Q: What is the starting design, and how does it sit on its target?

The target is a DUF6966 domain-containing protein from Micromonospora, possibly just one domain of it: MADAADPLFDHRLRELASALEELAHLLLNNGAQDWSTWVERILSDLKRYDAGTLDRLLGAYRGMGSFNDLVVGSWSPGPTPTGVREANDRLAALRERCYTLASYLRGELRRP

The binder is a nanobody: EVQLVESGGGLVQAGGSLRLSCVASGIISDLYPMAWYRQPPGNERDWVATILGESTHYADSVKGRFTVSRDNAKNTLYLQMNSLEPEDTATYYCWDNDNDIWGQGTLVTVSS

Folding the sequences together gives this model.
Amino acid sequence: MADAADPLFDHRLRELASALEELAHLLLNNGAQDWSTWVERILSDLKRYDAGTLDRLLGAYRGMGSFNDLVVGSWSPGPTPTGVREANDRLAALRERCYTLASYLRGELRRP
Amino acid sequence: EVQLVESGGGLVQAGGSLRLSCVASGIISDLYPMAWYRQPPGNERDWVATILGESTHYADSVKGRFTVSRDNAKNTLYLQMNSLEPEDTATYYCWDNDNDIWGQGTLVTVSS
Repeated sequence: MADAADPLFDHRLRELASALEELAHLLLNNGAQDWSTWVERILSDLKRYDAGTLDRLLGAYRGMGSFNDLVVGSWSPGPTPTGVREANDRLAALRERCYTLASYLRGELRRP
Repeated sequence: EVQLVESGGGLVQAGGSLRLSCVASGIISDLYPMAWYRQPPGNERDWVATILGESTHYADSVKGRFTVSRDNAKNTLYLQMNSLEPEDTATYYCWDNDNDIWGQGTLVTVSS
């Protein structure tokens, strides 16, 4: 059964919310407004403890999907600007962090 | 409760075209992504295309040949498939992120 009083669960939940906030901000500032809006809705659902939130988030990671391969910024011929490279590096890190936290939390909720 | 029903599959010769439809039984929102996946015979389900708001994303194997679109007034997601190849033979599934639900699939068979 899920352990709603587990301090580690609550800590990981807050970490996920914080990572989602940073992810939404990163996406918005780099021109991915549709995905930023989606992340903000996931974050809102998470803060309300909406059933299905973790499945909704993790569902976007299925296979080589659009969210898994998302890159930000417009590309022109020539070198990639440093700011765009840094944003995409951070995007990849945040995506992985969100996946790990969400997987942990969903696993805890599904525990017998 | 939302249900998804795919249609438009069938037998087509290589080089041909098909348009798949996915009709939702309830209101769907363009604030959550919807996607097409396909499952070739004897293989795992693979991502094909995603639409979120005005953003569209495609697997490399279908770029330039397939187009995903949405008609929110009709609660319908479309996949236009052109220049079909035998390797496109699969059961095609519609997926809705908001409810994390799948349709039952529509079979596409591409013959040489």

A: The structures and outcomes here all come from computation, and none has been checked by experiment. Numbering runs sequentially along each chain, without an antibody scheme.

The binder's CDR1 lies against the target's helical Trp35, Trp38 and Arg41, while CDR2 meets Asp34 and Trp35. CDR3 reaches Trp38, Arg56 and Gly59, and framework side chains rest on the target loop from Arg62 to Ser66.

Q: What does the first trial, P33R in CDR1, do?

A: It ranks far worse. The binder's Pro33 sits against the target's Trp35 and Trp38, and with arginine the model cannot place the binder reliably. A long, charged side chain probably fits this aromatic surface less well than a compact nonpolar ring.

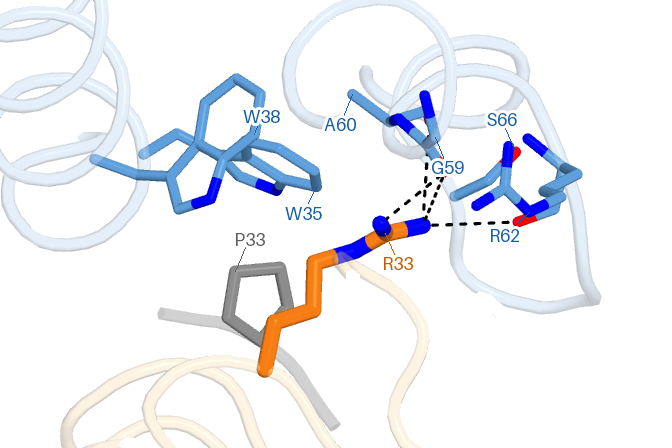
P33R near the target's Trp35 and Trp38, with the old side chain gray, the new one orange and target residues blue. Throughout, dashed lines are the polar contacts of just the one model drawn; the text follows the consensus of the predictions, so the two can differ.

Q: And L31Q in CDR1 with N97L in CDR3?

A: The pair is predicted to weaken binding sharply. Gln31 keeps leucine's contact with the target's Arg41 and adds a hydrogen bond. Leu97 touches the target's Trp38, Gly59 and Ala60, but cannot make Asn97's hydrogen bonds to Trp38 and the Arg56 backbone. The binder's Tyr32 also leaves Trp38 and Arg56. The lost bonds may matter most, though neither swap is isolated here.

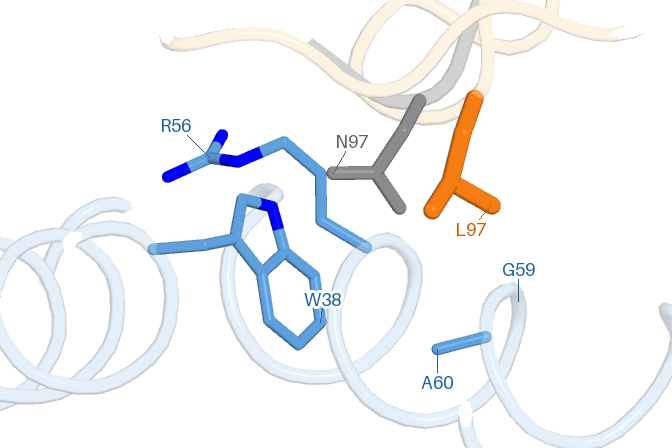
N97L among the target's Trp38, Arg56, Gly59 and Ala60.

Q: How about Y32F together with L52D in CDR2?

A: This ranks much worse, and no dependable pose emerges. Phenylalanine lacks the hydroxyl with which Tyr32 hydrogen-bonds to the target's Arg41 and Asp45. Aspartate puts a negative charge where Leu52 lies against the target's Trp35 and acidic Asp34. Either could be responsible.

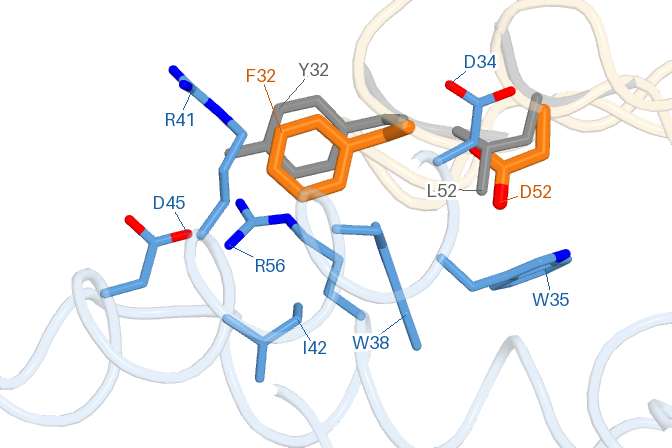
Y32F and L52D overlaid on the earlier pose, with the target's Asp34, Trp35, Arg41 and Asp45.

Q: What happens with P33Y plus E54S in CDR2?

A: The combination ranks worse. Tyr33 retains proline's contacts with the target's tryptophans and reaches Ala60, while Ser54 keeps the backbone hydrogen bond to the target's Asp34 and adds one from its side chain. The binder's Tyr32 shifts toward Asp34, giving up its Arg41 hydrogen bond and Arg56 contact, and its Tyr37 leaves the target's Arg62. With gains and losses mixed, the contacts do not settle the cause.

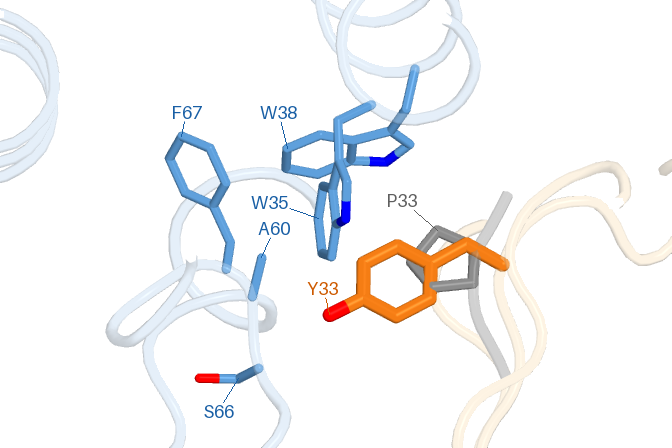
P33Y beside the target's Trp35, Trp38 and Ala60.

Q: What about P33D?

A: Predicted binding weakens greatly, and the binder's position becomes uncertain. Pressing a carboxylate against the target's Trp35 and Trp38 would strip away its water with little in return, a likely penalty that proline avoids.

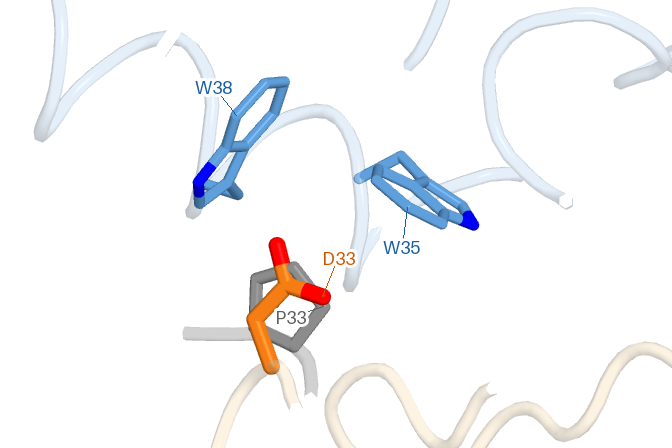
P33D overlaid on the earlier pose, with the target's Trp35 and Trp38.

Q: How does S55K in CDR2 fare with D98E in CDR3?

A: The ranking hardly moves, so the starting design stays. Lys55 touches the target's Asp34 but loses serine's hydrogen bonds to it. Glu98 keeps the backbone hydrogen bond to the target's Arg56 without aspartate's salt bridge. The binder's His57 gains a hydrogen bond to Asp34, which may partly compensate.

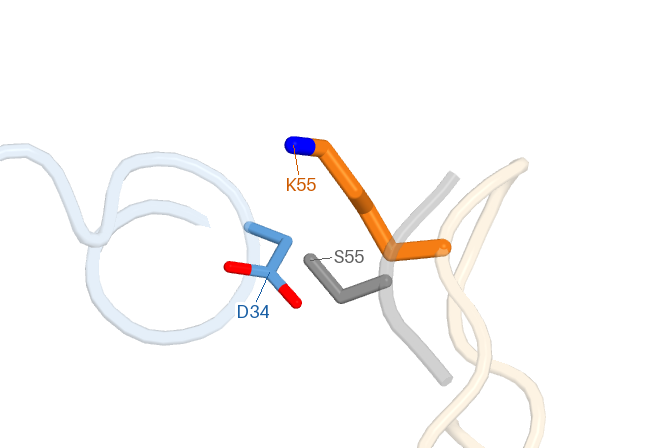
S55K next to the target's Asp34.

Q: And L52S combined with D100S in CDR3?

A: That ranks far worse, leaving no trustworthy pose. Ser52 offers little of the nonpolar surface that leucine lays on the target's Trp35. Ser100 removes a negative charge near the target's Asp55, but also the salt bridge to Arg62. Their separate effects are unknown.

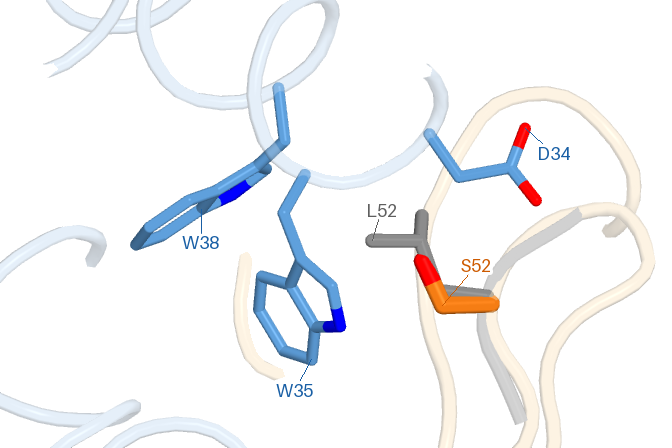
L52S overlaid on the earlier pose, with the target's Asp34, Trp35 and Trp38.

Q: What comes of E54S with D98Y?

A: These swaps are predicted to strengthen binding, and both carry forward in the best design so far. Ser54 adds a side-chain hydrogen bond to the target's Asp34 and removes a negative charge from its neighborhood. Tyr98 keeps the backbone hydrogen bond to the target's Arg56 and trades the salt bridge for packing, plausibly because an aromatic ring suits arginine's flat, charged end. The binder's Tyr32 loses its hydrogen bond to Arg41. This trial alone cannot divide the credit.

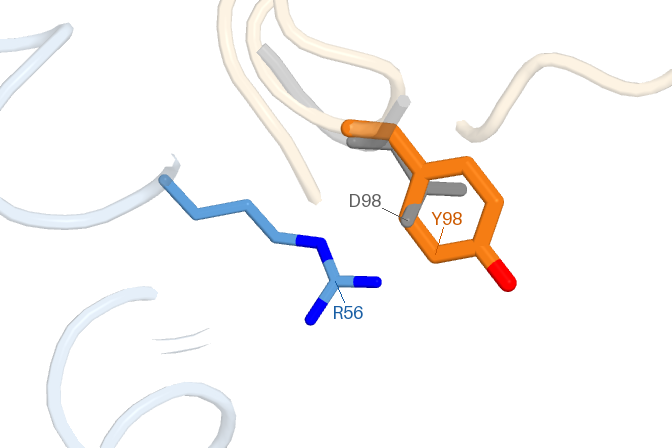
D98Y alongside the target's Arg56.

Q: On that design, what do Y32I and L52Y do?

A: They rank much worse, and the model finds no convincing arrangement. Isoleucine lacks the ring that Tyr32 sets against the target's Trp38, Arg41 and Arg56, and cannot hydrogen-bond to Asp45. Tyr52 may be too bulky where leucine now touches the target's Asp34, Trp35 and Trp38. Either swap could account for it.

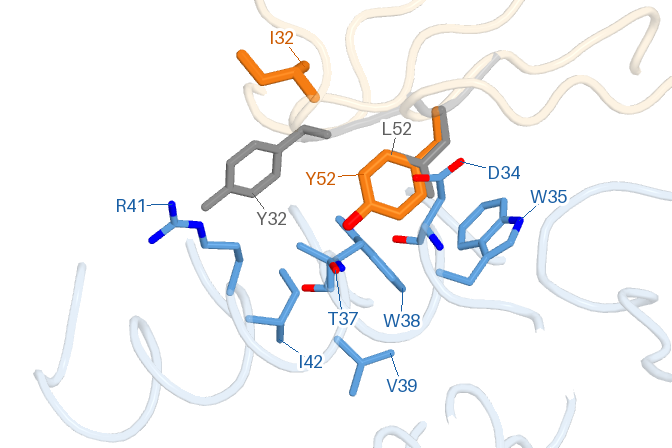
L52Y and Y32I overlaid on the earlier pose, with the target's Asp34, Trp35, Trp38 and Arg41.

Q: What does Y32Q do by itself?

A: A large drop in binding is predicted. Gln32 only grazes the target's Arg41, losing tyrosine's packing and its hydrogen bond to Asp45. The binder's Leu52 also leaves the target's Trp38, and Tyr98 loses its backbone bond to Arg56. This suggests that Tyr32 helps seat all the CDR loops, and that a polar tip alone cannot replace it.

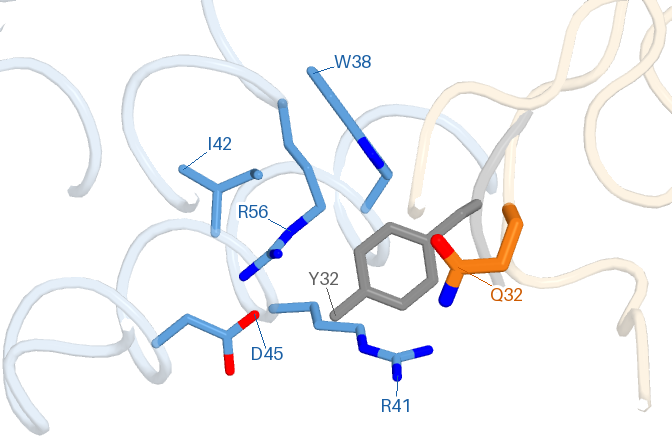
Y32Q with the target's Trp38, Arg41, Asp45 and Arg56.

Q: And P33Y, now on the design carrying Ser54 and Tyr98?

A: It ranks better and joins the best design so far. Tyr33 covers the target's Trp35 and Trp38 as proline does, reaches Ala60 and hydrogen-bonds to the backbone of Phe67. The binder's Tyr32 exchanges its contacts with the target's Asp45 and Arg56 for hydrogen bonds to Asp34, and the binder's Asp30 gains a salt bridge to Arg41.

The earlier P33Y and E54S variant differs only in having Asp98, and it lacks the Phe67 bond. Tyr98 therefore helps in this setting, perhaps by letting Tyr33 settle differently.

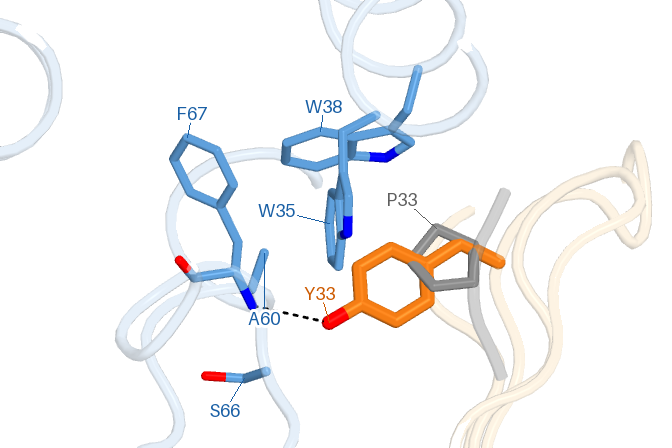
P33Y among the target's Trp35, Trp38, Ala60 and Phe67.

Q: How does W95M in CDR3 turn out?

A: It ranks far worse, with the binder no longer reliably placed. Trp95 lies over the target's Gly59 and against Arg62. Having no side chain, glycine exposes a stretch of helix that a broad, flat ring can cover, and flexible methionine probably cannot do the same.

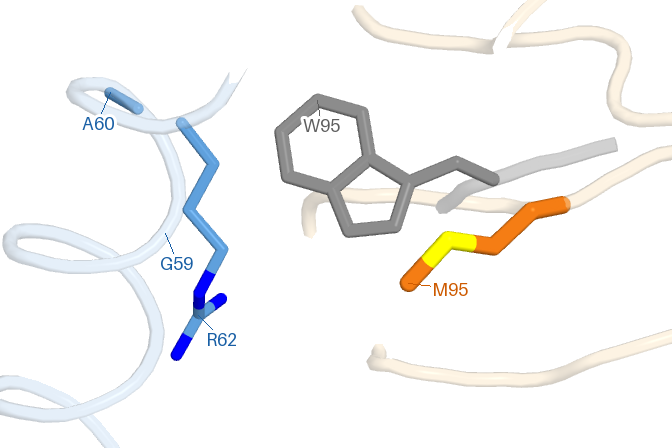
W95M near the target's Gly59, Ala60 and Arg62.

Q: What about G53R in CDR2?

A: The swap is predicted to weaken binding substantially. Gly53 merely brushes the target's Asp34, whereas arginine packs against it and forms a salt bridge. However, the binder's Tyr32 loses a hydrogen bond to Asp34, and Tyr33 loses its bond to the Phe67 backbone. Arginine may displace these partners, or the loop may need glycine's flexibility. A new salt bridge does not guarantee a better design.

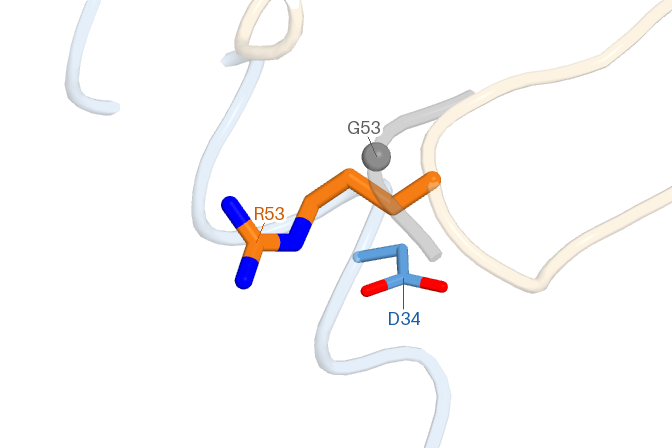
G53R beside the target's Asp34.

Q: And N97L alone?

A: This ranks much worse and yields no credible pose. Leucine is close to asparagine in size, but cannot supply its hydrogen bonds to the target's Trp38 and the Arg56 backbone. Those bonds therefore seem important, consistent with the earlier result for L31Q with N97L.

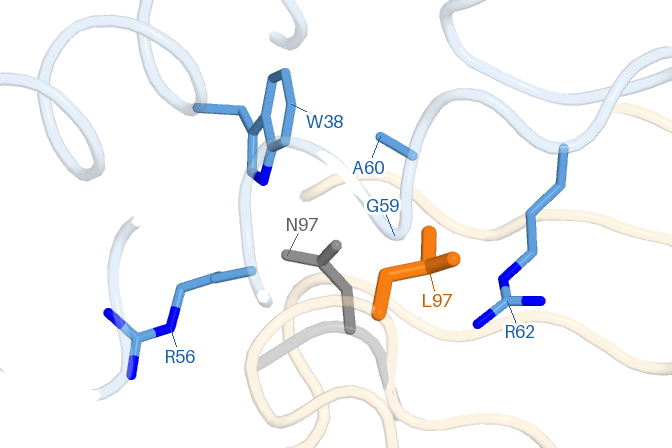
N97L overlaid on the earlier pose, with the target's Trp38, Arg56 and Gly59.

Q: What is the effect of Y33R?

A: Predicted binding falls steeply, and the pose is unresolved. The swap removes the ring that sits on the target's Trp35, Trp38 and Ala60, along with the hydroxyl that reaches Phe67. Given P33R and P33D, this position appears to accept uncharged rings and reject either charge.

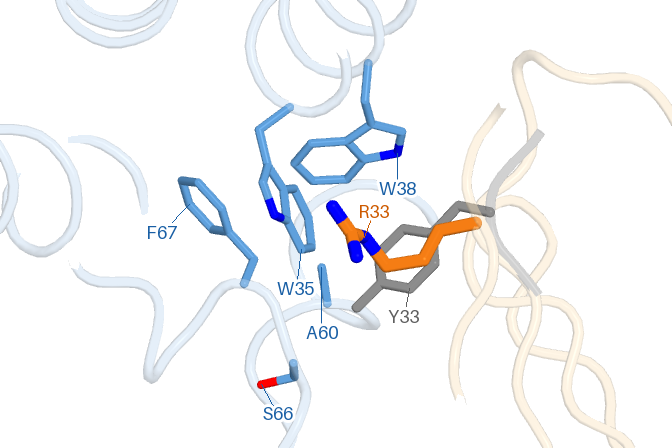
Y33R overlaid on the earlier pose, with the target's Trp35, Trp38, Ala60 and Phe67.

Q: How about Y32K?

A: It ranks far worse, without a reliable placement. Tyr32 now hydrogen-bonds to the side chain and backbone of the target's Asp34 while resting on Thr37, Trp38 and Arg41. Lysine could in principle pair with Asp34, but it lacks the ring and would bring positive charge near Arg41.

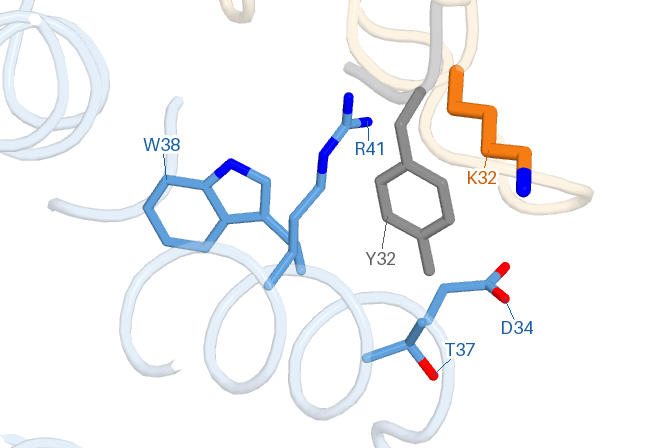
Y32K with the target's Asp34, Thr37, Trp38 and Arg41.

Q: What does L52N do?

A: Binding is predicted to weaken markedly, and the model settles on no clear pose. Leu52 nestles against the target's Asp34, Trp35 and Trp38. Asparagine is similar in size but polar, so the loss points to a need for nonpolar contact with the tryptophans.

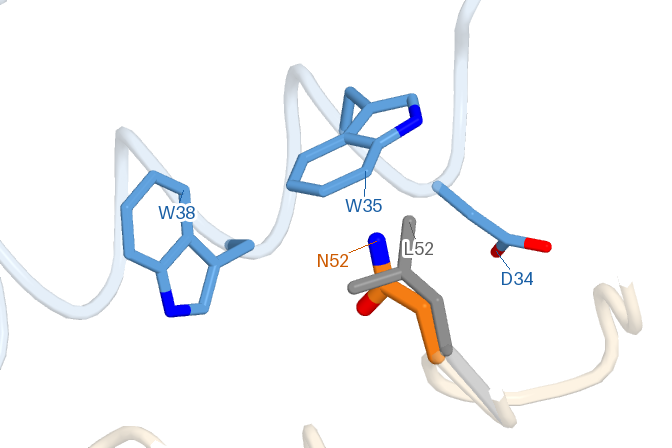
L52N overlaid on the earlier pose, with the target's Asp34, Trp35 and Trp38.

Q: And S54R with H57Y, both in CDR2?

A: The pair ranks about the same and is not kept. Arg54 retains the backbone hydrogen bond to the target's Asp34 but loses serine's side-chain bond. Tyr57 packs against and hydrogen-bonds to the target's Trp35, which histidine only skims in this design. The effects may cancel, or both may be small.

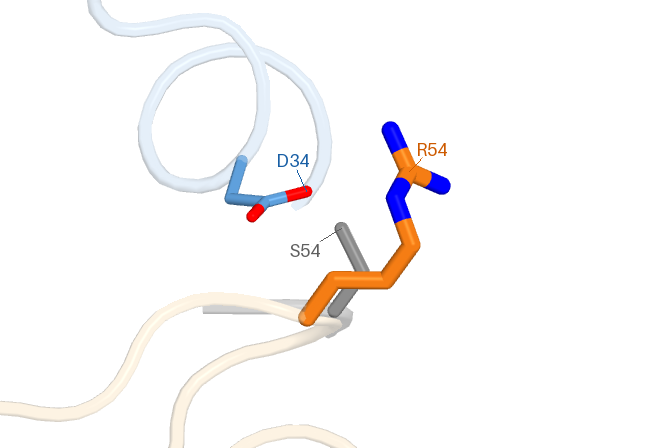
S54R next to the target's Asp34.

Q: Which design is best overall?

A: The one carrying P33Y, E54S and D98Y, which ranks better than the start and has a confidently predicted interface: EVQLVESGGGLVQAGGSLRLSCVASGIISDLYYMAWYRQPPGNERDWVATILGSSTHYADSVKGRFTVSRDNAKNTLYLQMNSLEPEDTATYYCWDNYNDIWGQGTLVTVSS

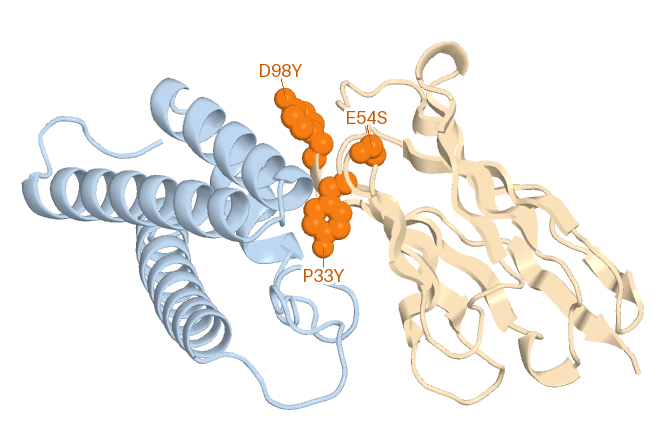
The final complex, with the target pale blue, the binder pale orange and the side chains changed from the start as orange spheres.

Q: What does this target want from a binder?

A: The predictions favor uncharged rings and nonpolar surface around the target's Trp35 and Trp38, supplied by the binder's Tyr32, Tyr33 and Leu52. Both tyrosines also make hydrogen bonds, and the benefit of Tyr33 appears with Tyr98 against the target's Arg56. The binder's Trp95 provides a broad ring over Gly59 and Arg62, while Asn97 provides a small polar group linking Trp38 and the Arg56 backbone.

At the edges, the favored design surrounds the target's Asp34 with Ser54 and Ser55, and pairs the binder's Asp30 and Asp100 with Arg41 and Arg62. Binder positions 54, 55 and 57 seem more tolerant, though they change only in paired swaps.

The predictions argue against charge at position 33, losing tyrosine at 32, a polar side chain at 52, arginine at 53, methionine at 95 and leucine at 97.